Substitutions in a minibinder against an archaeal MPN domain-containing protein

The starting design is a 69-residue minibinder that sits on an MPN domain-containing protein from Archaea, pairing its first strand with a target strand and laying its second helix across a largely hydrophobic surface. All structures and binding effects here are computed predictions, not measurements.

Target sequence: MQQISRIDRETLGFILGASRSSHPREFAGVLRAAGDVVKEVLILPGTLSSDESAVLRLHMLPIDPSACGTVHSHPSTSASPSGEDLAMFAKFGYIHIIAASPYDERSWKAYNHRGEEVILEVVG

Starting design: MADITIEFLPDMSDRKQRRFTRELRRLMPDADIEMARQGGEQVVLVRLARRDVARLYMIALMILYDLLN

In silico complex, binder last:
Amino acid sequence: MQQISRIDRETLGFILGASRSSHPREFAGVLRAAGDVVKEVLILPGTLSSDESAVLRLHMLPIDPSACGTVHSHPSTSASPSGEDLAMFAKFGYIHIIAASPYDERSWKAYNHRGEEVILEVVG
Amino acid sequence: MADITIEFLPDMSDRKQRRFTRELRRLMPDADIEMARQGGEQVVLVRLARRDVARLYMIALMILYDLLN
């Protein structure tokens, strides 16, 4: 079991920047860790696309056994998980990040699989 | 609105296809989700708000992780 307690500053900057660029569309991605540090974000199709019609072939999704959790953004100012977010968190991963408008250092929160807030130390 | 057609894995059983679709409906209650046939293959047709497309892809991946365990 991987314990996650920190996030890389450049990775957080990317999350916040990508969320701003996607607004008001949700940004979404999968998190990877190096040790206890969230270090990478795998961008999912559709996050940066404006396509109105597409085919999602399930074998093309990035299935990665090193994935430690998820990230997504809310267009609102609330980084609190919805009921659907909580149901998703319970299915997969150890750490989940929600970024909210205005997508700055004070407008994101992390949660464990039970939906309980986890404080991640920003390093780097 | 966006229209997304989901194609299943080649060796995914009918039971797993139905489980995938049921979980997708549960986790995305605001989307219009229907199983259908296209070219002799089962697919899922999803109609949803464009702002939710990235969430759909994330949720599809999470359901796959669950089904493959």

The binder's first strand makes backbone hydrogen bonds along target Glu52 to Leu58, while its first helix rests against target Ala87 and Lys91. Each variant makes one binder substitution in the reference, the best design so far, and replaces it only by improving on it.

Problem. Would lysine in place of Leu27 be predicted to mature affinity?

Solution. No, it erodes predicted affinity. Leu27, in the first helix, rests against target Ala87 and Lys91. Lysine finds no lasting partner, and the salt bridge from binder Glu23 to target Lys91 disappears. A positive charge is probably unwelcome beside that target lysine.

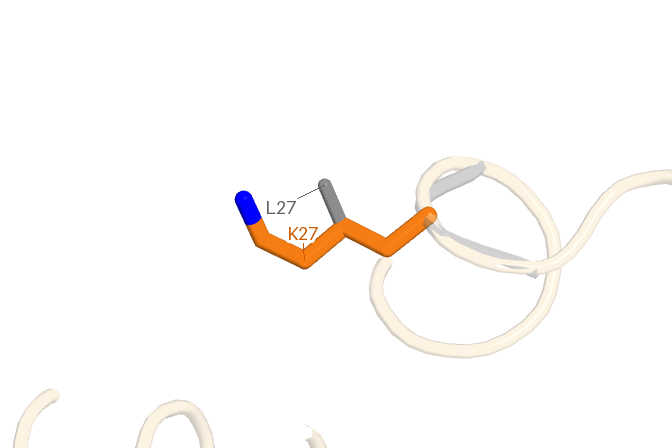
Lysine (orange) in place of Leu27 (gray), with the old binder laid onto the new pose and no target residue (blue in other close-ups) near enough to draw. Here and below, any dashes link polar atoms that lie close in one sampled model; the description keeps to bonds found in a majority of the models.

Problem. Is modelled binding worse or better with methionine in place of Ile4?

Solution. Far better in the model, and this becomes the reference. Both strand residues touch target Ala54, so the local contacts do not explain the gain. Elsewhere, binder Leu56 now meets target Leu56 and binder Ile63 meets target Lys91, suggesting that flexible methionine lets the binder settle differently.

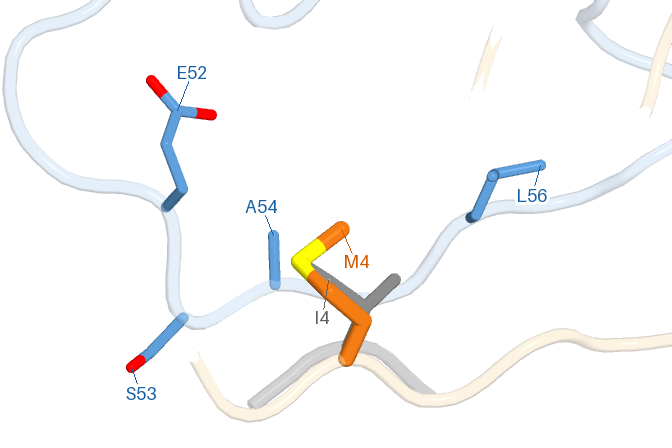
Methionine in place of Ile4, with target Glu52, Ser53, Ala54 and Leu56.

Problem. What happens to predicted binding if we go with valine in place of binder Ile63?

Solution. It is predicted to get much weaker. The isoleucine, in the second helix, leans on target Lys91. Valine, one carbon smaller, apparently cannot reach, and binder Met62 also loses target Thr70.

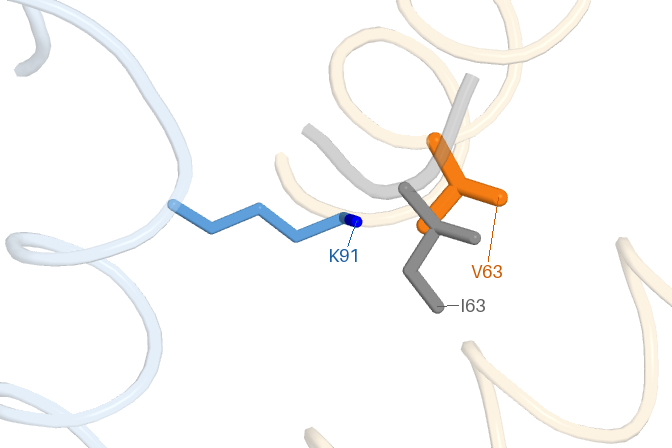
Valine in place of binder Ile63, with target Lys91.

Problem. Is computed binding preserved with leucine in place of Met58?

Solution. Computed binding is preserved and improved, so leucine joins the reference. Both side chains extend from the second helix into a pocket of target Ala28, Leu44, Thr70, His72 and Met88. The unchanged contacts give no explanation, though leucine may sacrifice less flexibility when buried.

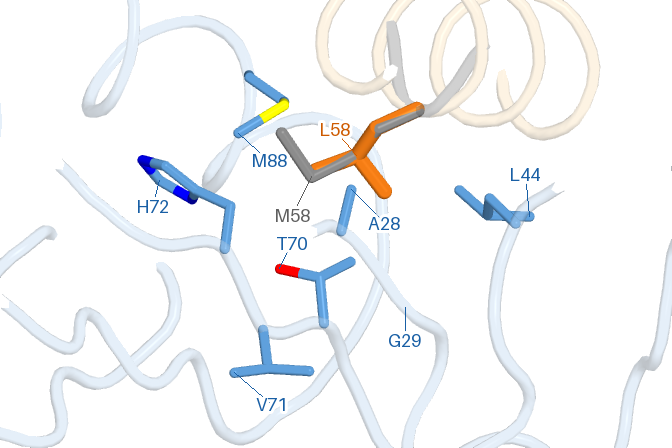
Leucine in place of Met58, among target Ala28, Leu44, Thr70, His72 and Met88.

Problem. Would tryptophan in place of Met62 be expected to mature affinity?

Solution. No, expected affinity erodes sharply. Met62, on the second helix, touches target Thr70, Met88, Lys91 and Phe92; tryptophan keeps only Met88 and Phe92. Binder Glu23 and Leu27 also lose contacts, as though the bulky ring displaces the first helix.

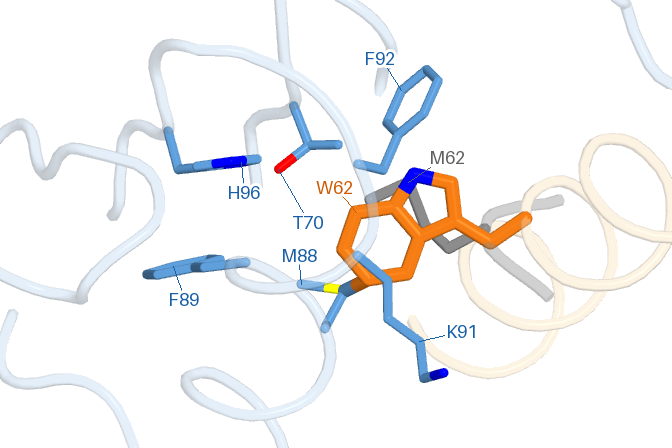
Tryptophan in place of Met62, with target Thr70, Met88, Lys91 and Phe92.

Problem. Is predicted binding worse or better with phenylalanine in place of Tyr65?

Solution. Worse, by prediction. Near the end of the second helix, tyrosine lies against target Asp64 and Phe92 and hydrogen-bonds to the Asp64 backbone. Phenylalanine keeps the packing and adds target Ile63 but loses the bond, suggesting that the hydroxyl matters.

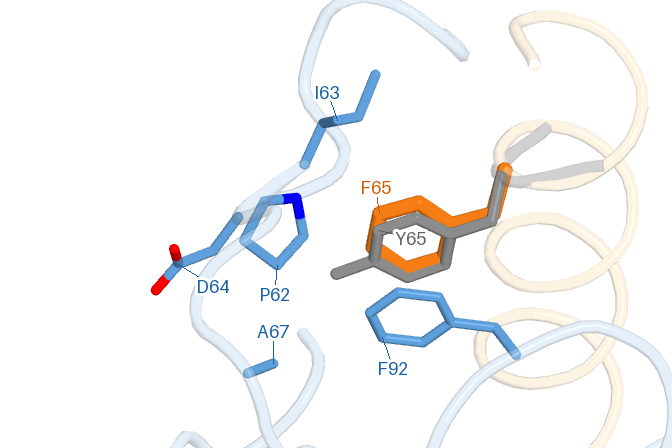
Phenylalanine in place of Tyr65, with target Ile63, Asp64 and Phe92.

Problem. What happens to modelled binding with tyrosine in place of Asp3?

Solution. Modelled binding improves, and this variant becomes the reference. The strand keeps its backbone hydrogen bonds to target Glu52 and Ala54, while tyrosine adds packing against target Glu52 and Ser53. Either that packing or the removal of a negative charge near Glu52 could help.

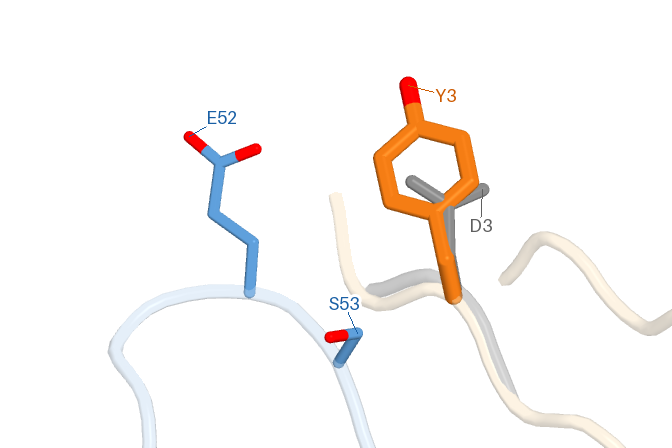
Tyrosine in place of Asp3, with target Glu52 and Ser53.

Problem. Is predicted binding preserved with arginine in place of Tyr65?

Solution. No, it is predicted to fall. Arginine retains the hydrogen bond to the target Asp64 backbone and touches target Phe92, but gives up packing against target Ile63 and Asp64. The bond alone seems insufficient without the ring.

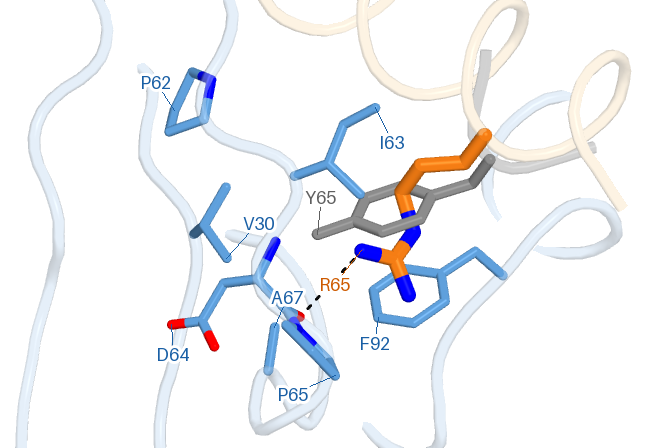
Arginine in place of Tyr65, with target Ile63, Asp64 and Phe92.

Problem. Would threonine in place of Tyr57 count as affinity-maturing in the model?

Solution. No, it erodes modelled affinity. From the second helix, Tyr57 spans target Leu44, Pro45, Leu56 and Leu61. Threonine reaches only Leu44, probably leaving much of this hydrophobic patch uncovered.

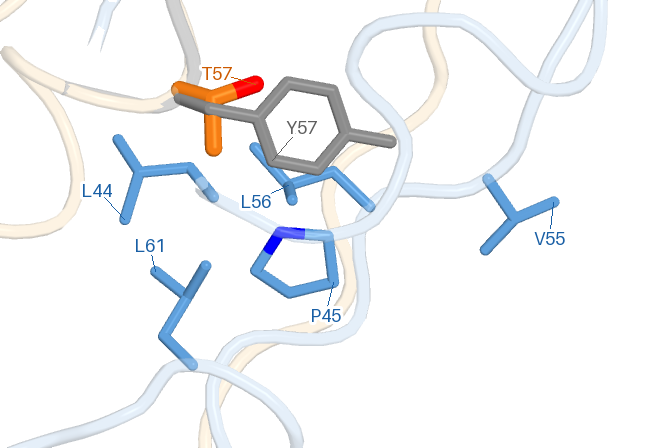
Threonine in place of Tyr57, with target Leu44, Pro45, Leu56 and Leu61.

Problem. Is computed binding worse or better with alanine in place of Ile6?

Solution. Computed binding is worse. Ile6 nestles against target Leu56 and Leu58, whereas alanine only grazes the former. The paired strand appears to need hydrophobic bulk alongside its backbone hydrogen bonds.

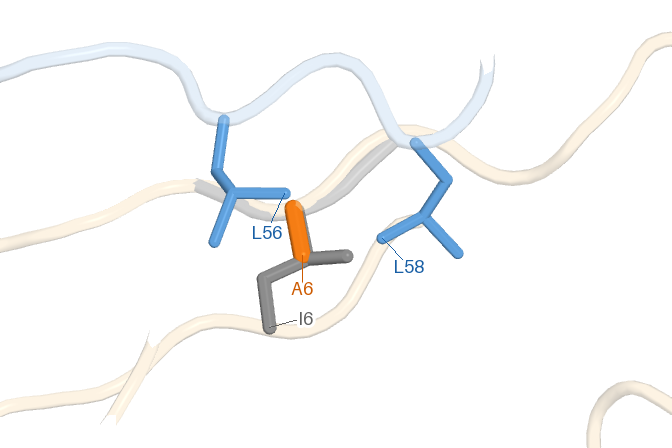
Alanine in place of Ile6, with target Leu56 and Leu58.

Problem. What happens to predicted binding if we put serine in place of Leu64?

Solution. Predicted binding gets far weaker. Leu64, on the second helix, fits against target Leu58 and Ile63. Serine just brushes target Leu58 and is presumably too small and polar for these oily neighbours.

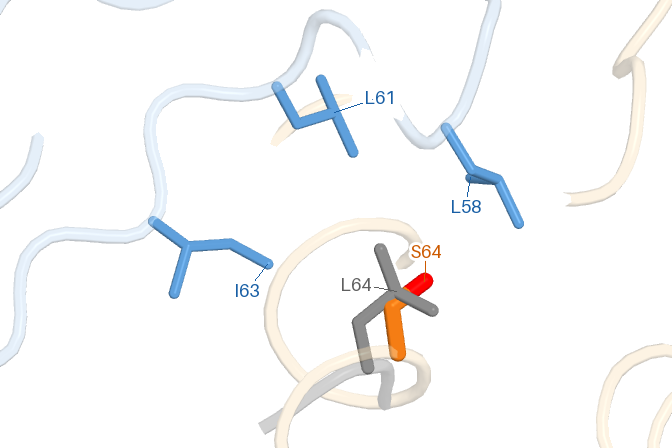
Serine in place of Leu64, with target Leu58, Leu61 and Ile63.

Problem. Is modelled binding preserved with valine in place of binder Leu58?

Solution. No, the model has it greatly reduced. Valine keeps target Ala28, Leu44 and Thr70 and adds Gly29, but loses target His72 and Met88. It seems too short to span the pocket as leucine and methionine do, and branching next to the backbone generally suits helices poorly.

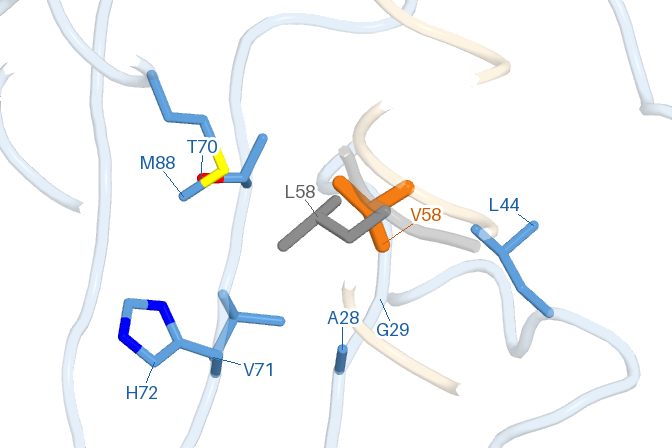
Valine in place of binder Leu58, among target Ala28, Gly29, Leu44, Thr70, His72 and Met88.

Problem. Would valine in place of Tyr57 be predicted to mature affinity?

Solution. No, predicted affinity drops steeply. Valine holds target Leu44 and Leu56 but misses target Pro45 and Leu61. As with threonine, a short, branched side chain seems a poor substitute for the ring, although these contacts do not explain why valine fares worse.

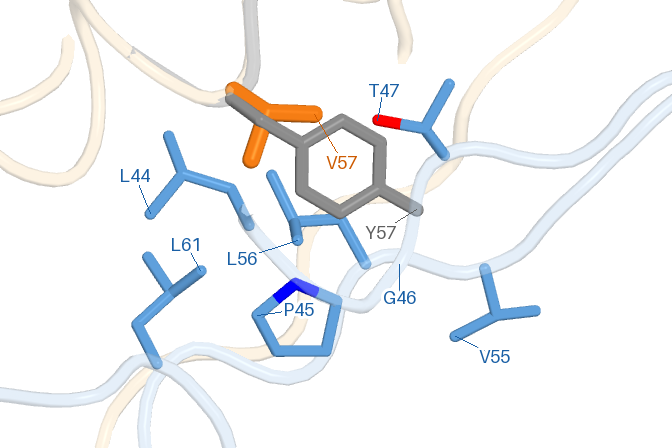
Valine in place of Tyr57, with target Leu44, Pro45, Leu56 and Leu61.

Problem. Is binding expected to be worse or better with leucine in place of Glu23?

Solution. It is expected to be worse. Glu23 ties the first helix to target Lys91 through a salt bridge. Uncharged leucine scarcely meets that lysine, and binder Leu27 loses it too, so the charge pair probably steadies this edge.

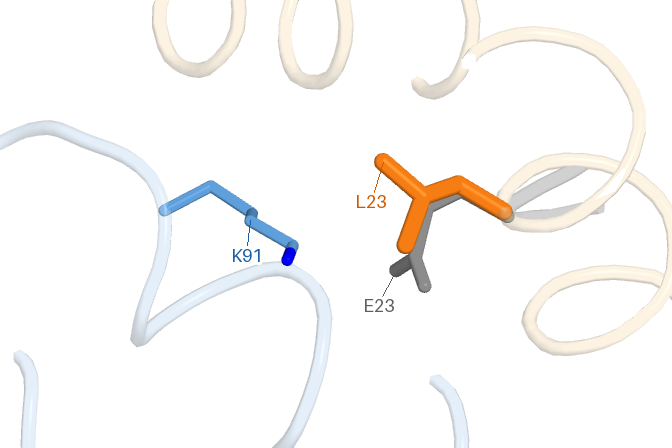
Leucine in place of Glu23, with target Lys91.

Problem. What happens to computed binding if we go with tryptophan in place of Tyr65?

Solution. Computed binding weakens. Tryptophan keeps only target Phe92, losing the backbone hydrogen bond and the packing against target Ile63 and Asp64. Of the residues tried here, only tyrosine combines both, which may explain its advantage.

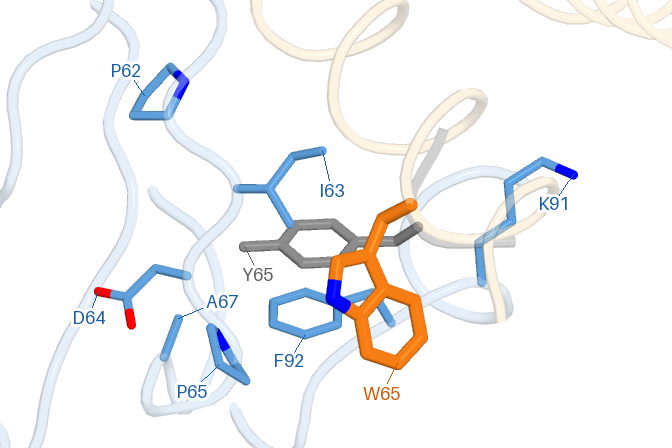
Tryptophan in place of Tyr65, with target Ile63, Asp64 and Phe92.

Problem. Is predicted binding preserved with lysine in place of Leu64?

Solution. No, predicted binding is reduced. Lysine still lies against target Leu58 and Ile63 and adds hydrogen bonds to the backbone of target Leu58 and Leu61, but binder Leu61 loses target Pro62 and Ile63. Its long chain may mimic leucine better than serine does, while its charge is likely costly to bury.

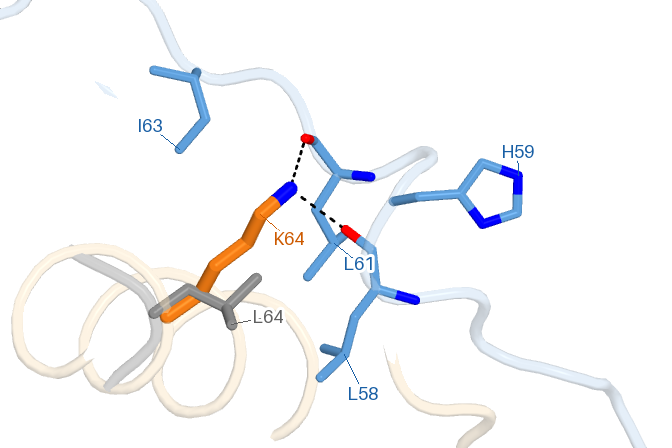
Lysine in place of Leu64, with target Leu58, His59, Leu61 and Ile63.

Problem. Would glutamine in place of Tyr3 be expected to mature affinity?

Solution. No, expected affinity stays about flat, and the reference keeps tyrosine. Glutamine loses the backbone hydrogen bonds and the packing against target Glu52 and Ser53, only skimming target Leu48 and Ala54. The contacts do not explain this tolerance; perhaps tyrosine's gain comes mainly from removing aspartate's charge.

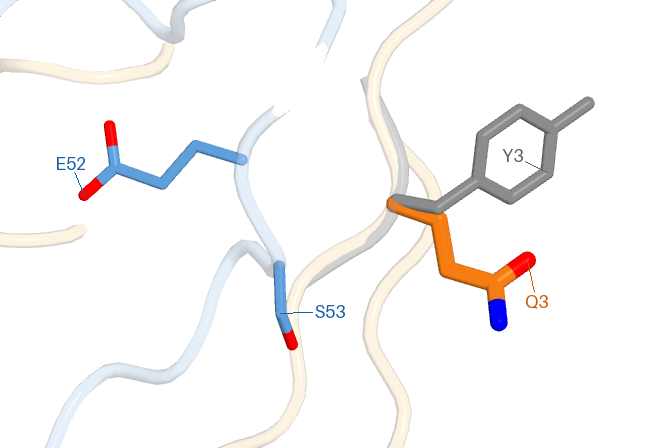
Glutamine in place of Tyr3, with target Glu52 and Ser53.

Problem. Is modelled binding worse or better with tyrosine in place of Asp52?

Solution. Neither; modelled binding is roughly unchanged, and the reference stands. Early in the second helix, tyrosine trades a like-charge encounter with target Glu26 for packing against it. Losses elsewhere, including binder Met4 against target Leu48, may cancel any benefit.

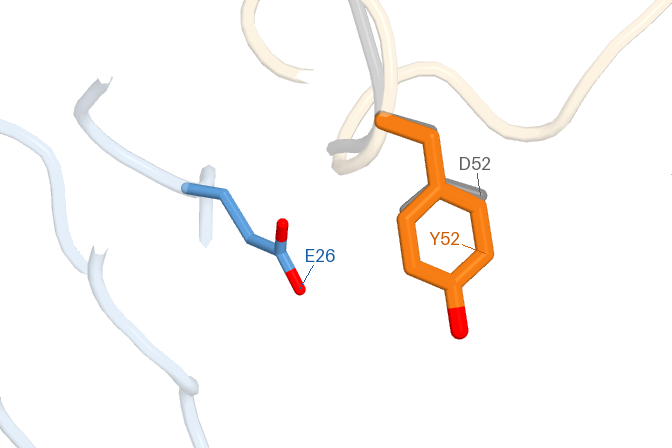
Tyrosine in place of Asp52, with target Glu26.

The best design overall carries tyrosine in place of Asp3, methionine in place of Ile4 and leucine in place of Met58. It is predicted to bind far better than the start, with a confidently modelled interface.

Final design: MAYMTIEFLPDMSDRKQRRFTRELRRLMPDADIEMARQGGEQVVLVRLARRDVARLYLIALMILYDLLN

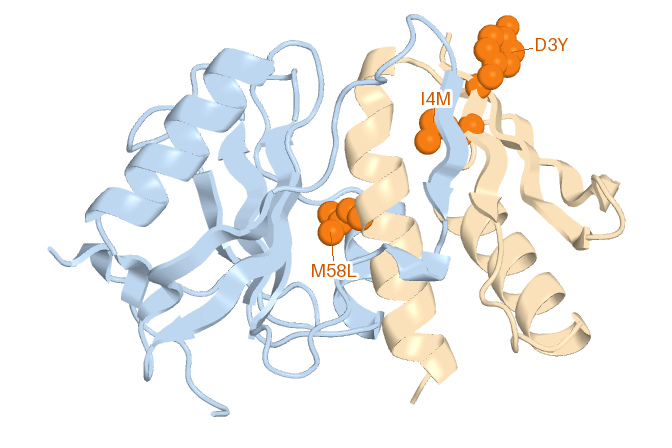
The final complex, with the target pale blue, the binder pale orange and the side chains that differ from the start as orange spheres.

For this target, the predictions favor a paired strand beside a helix that covers the hydrophobic surface closely. On the binder's strand, they favor methionine at position 4, hydrophobic bulk at 6, and uncharged tyrosine or glutamine at 3. On its second helix, they favor tyrosine's broad ring at 57, leucine at 58 and 64, methionine at 62, isoleucine at 63, and a tyrosine at 65 that both packs and hydrogen-bonds. On its first helix, acidic Glu23 and nonpolar Leu27 suit target Lys91.

The predictions argue against shortening the hydrophobic side chains at binder positions 6, 57, 58, 63 and 64, placing tryptophan at 62 or 65, adding positive charge at 27, 64 or 65, and giving up the salt bridge from position 23.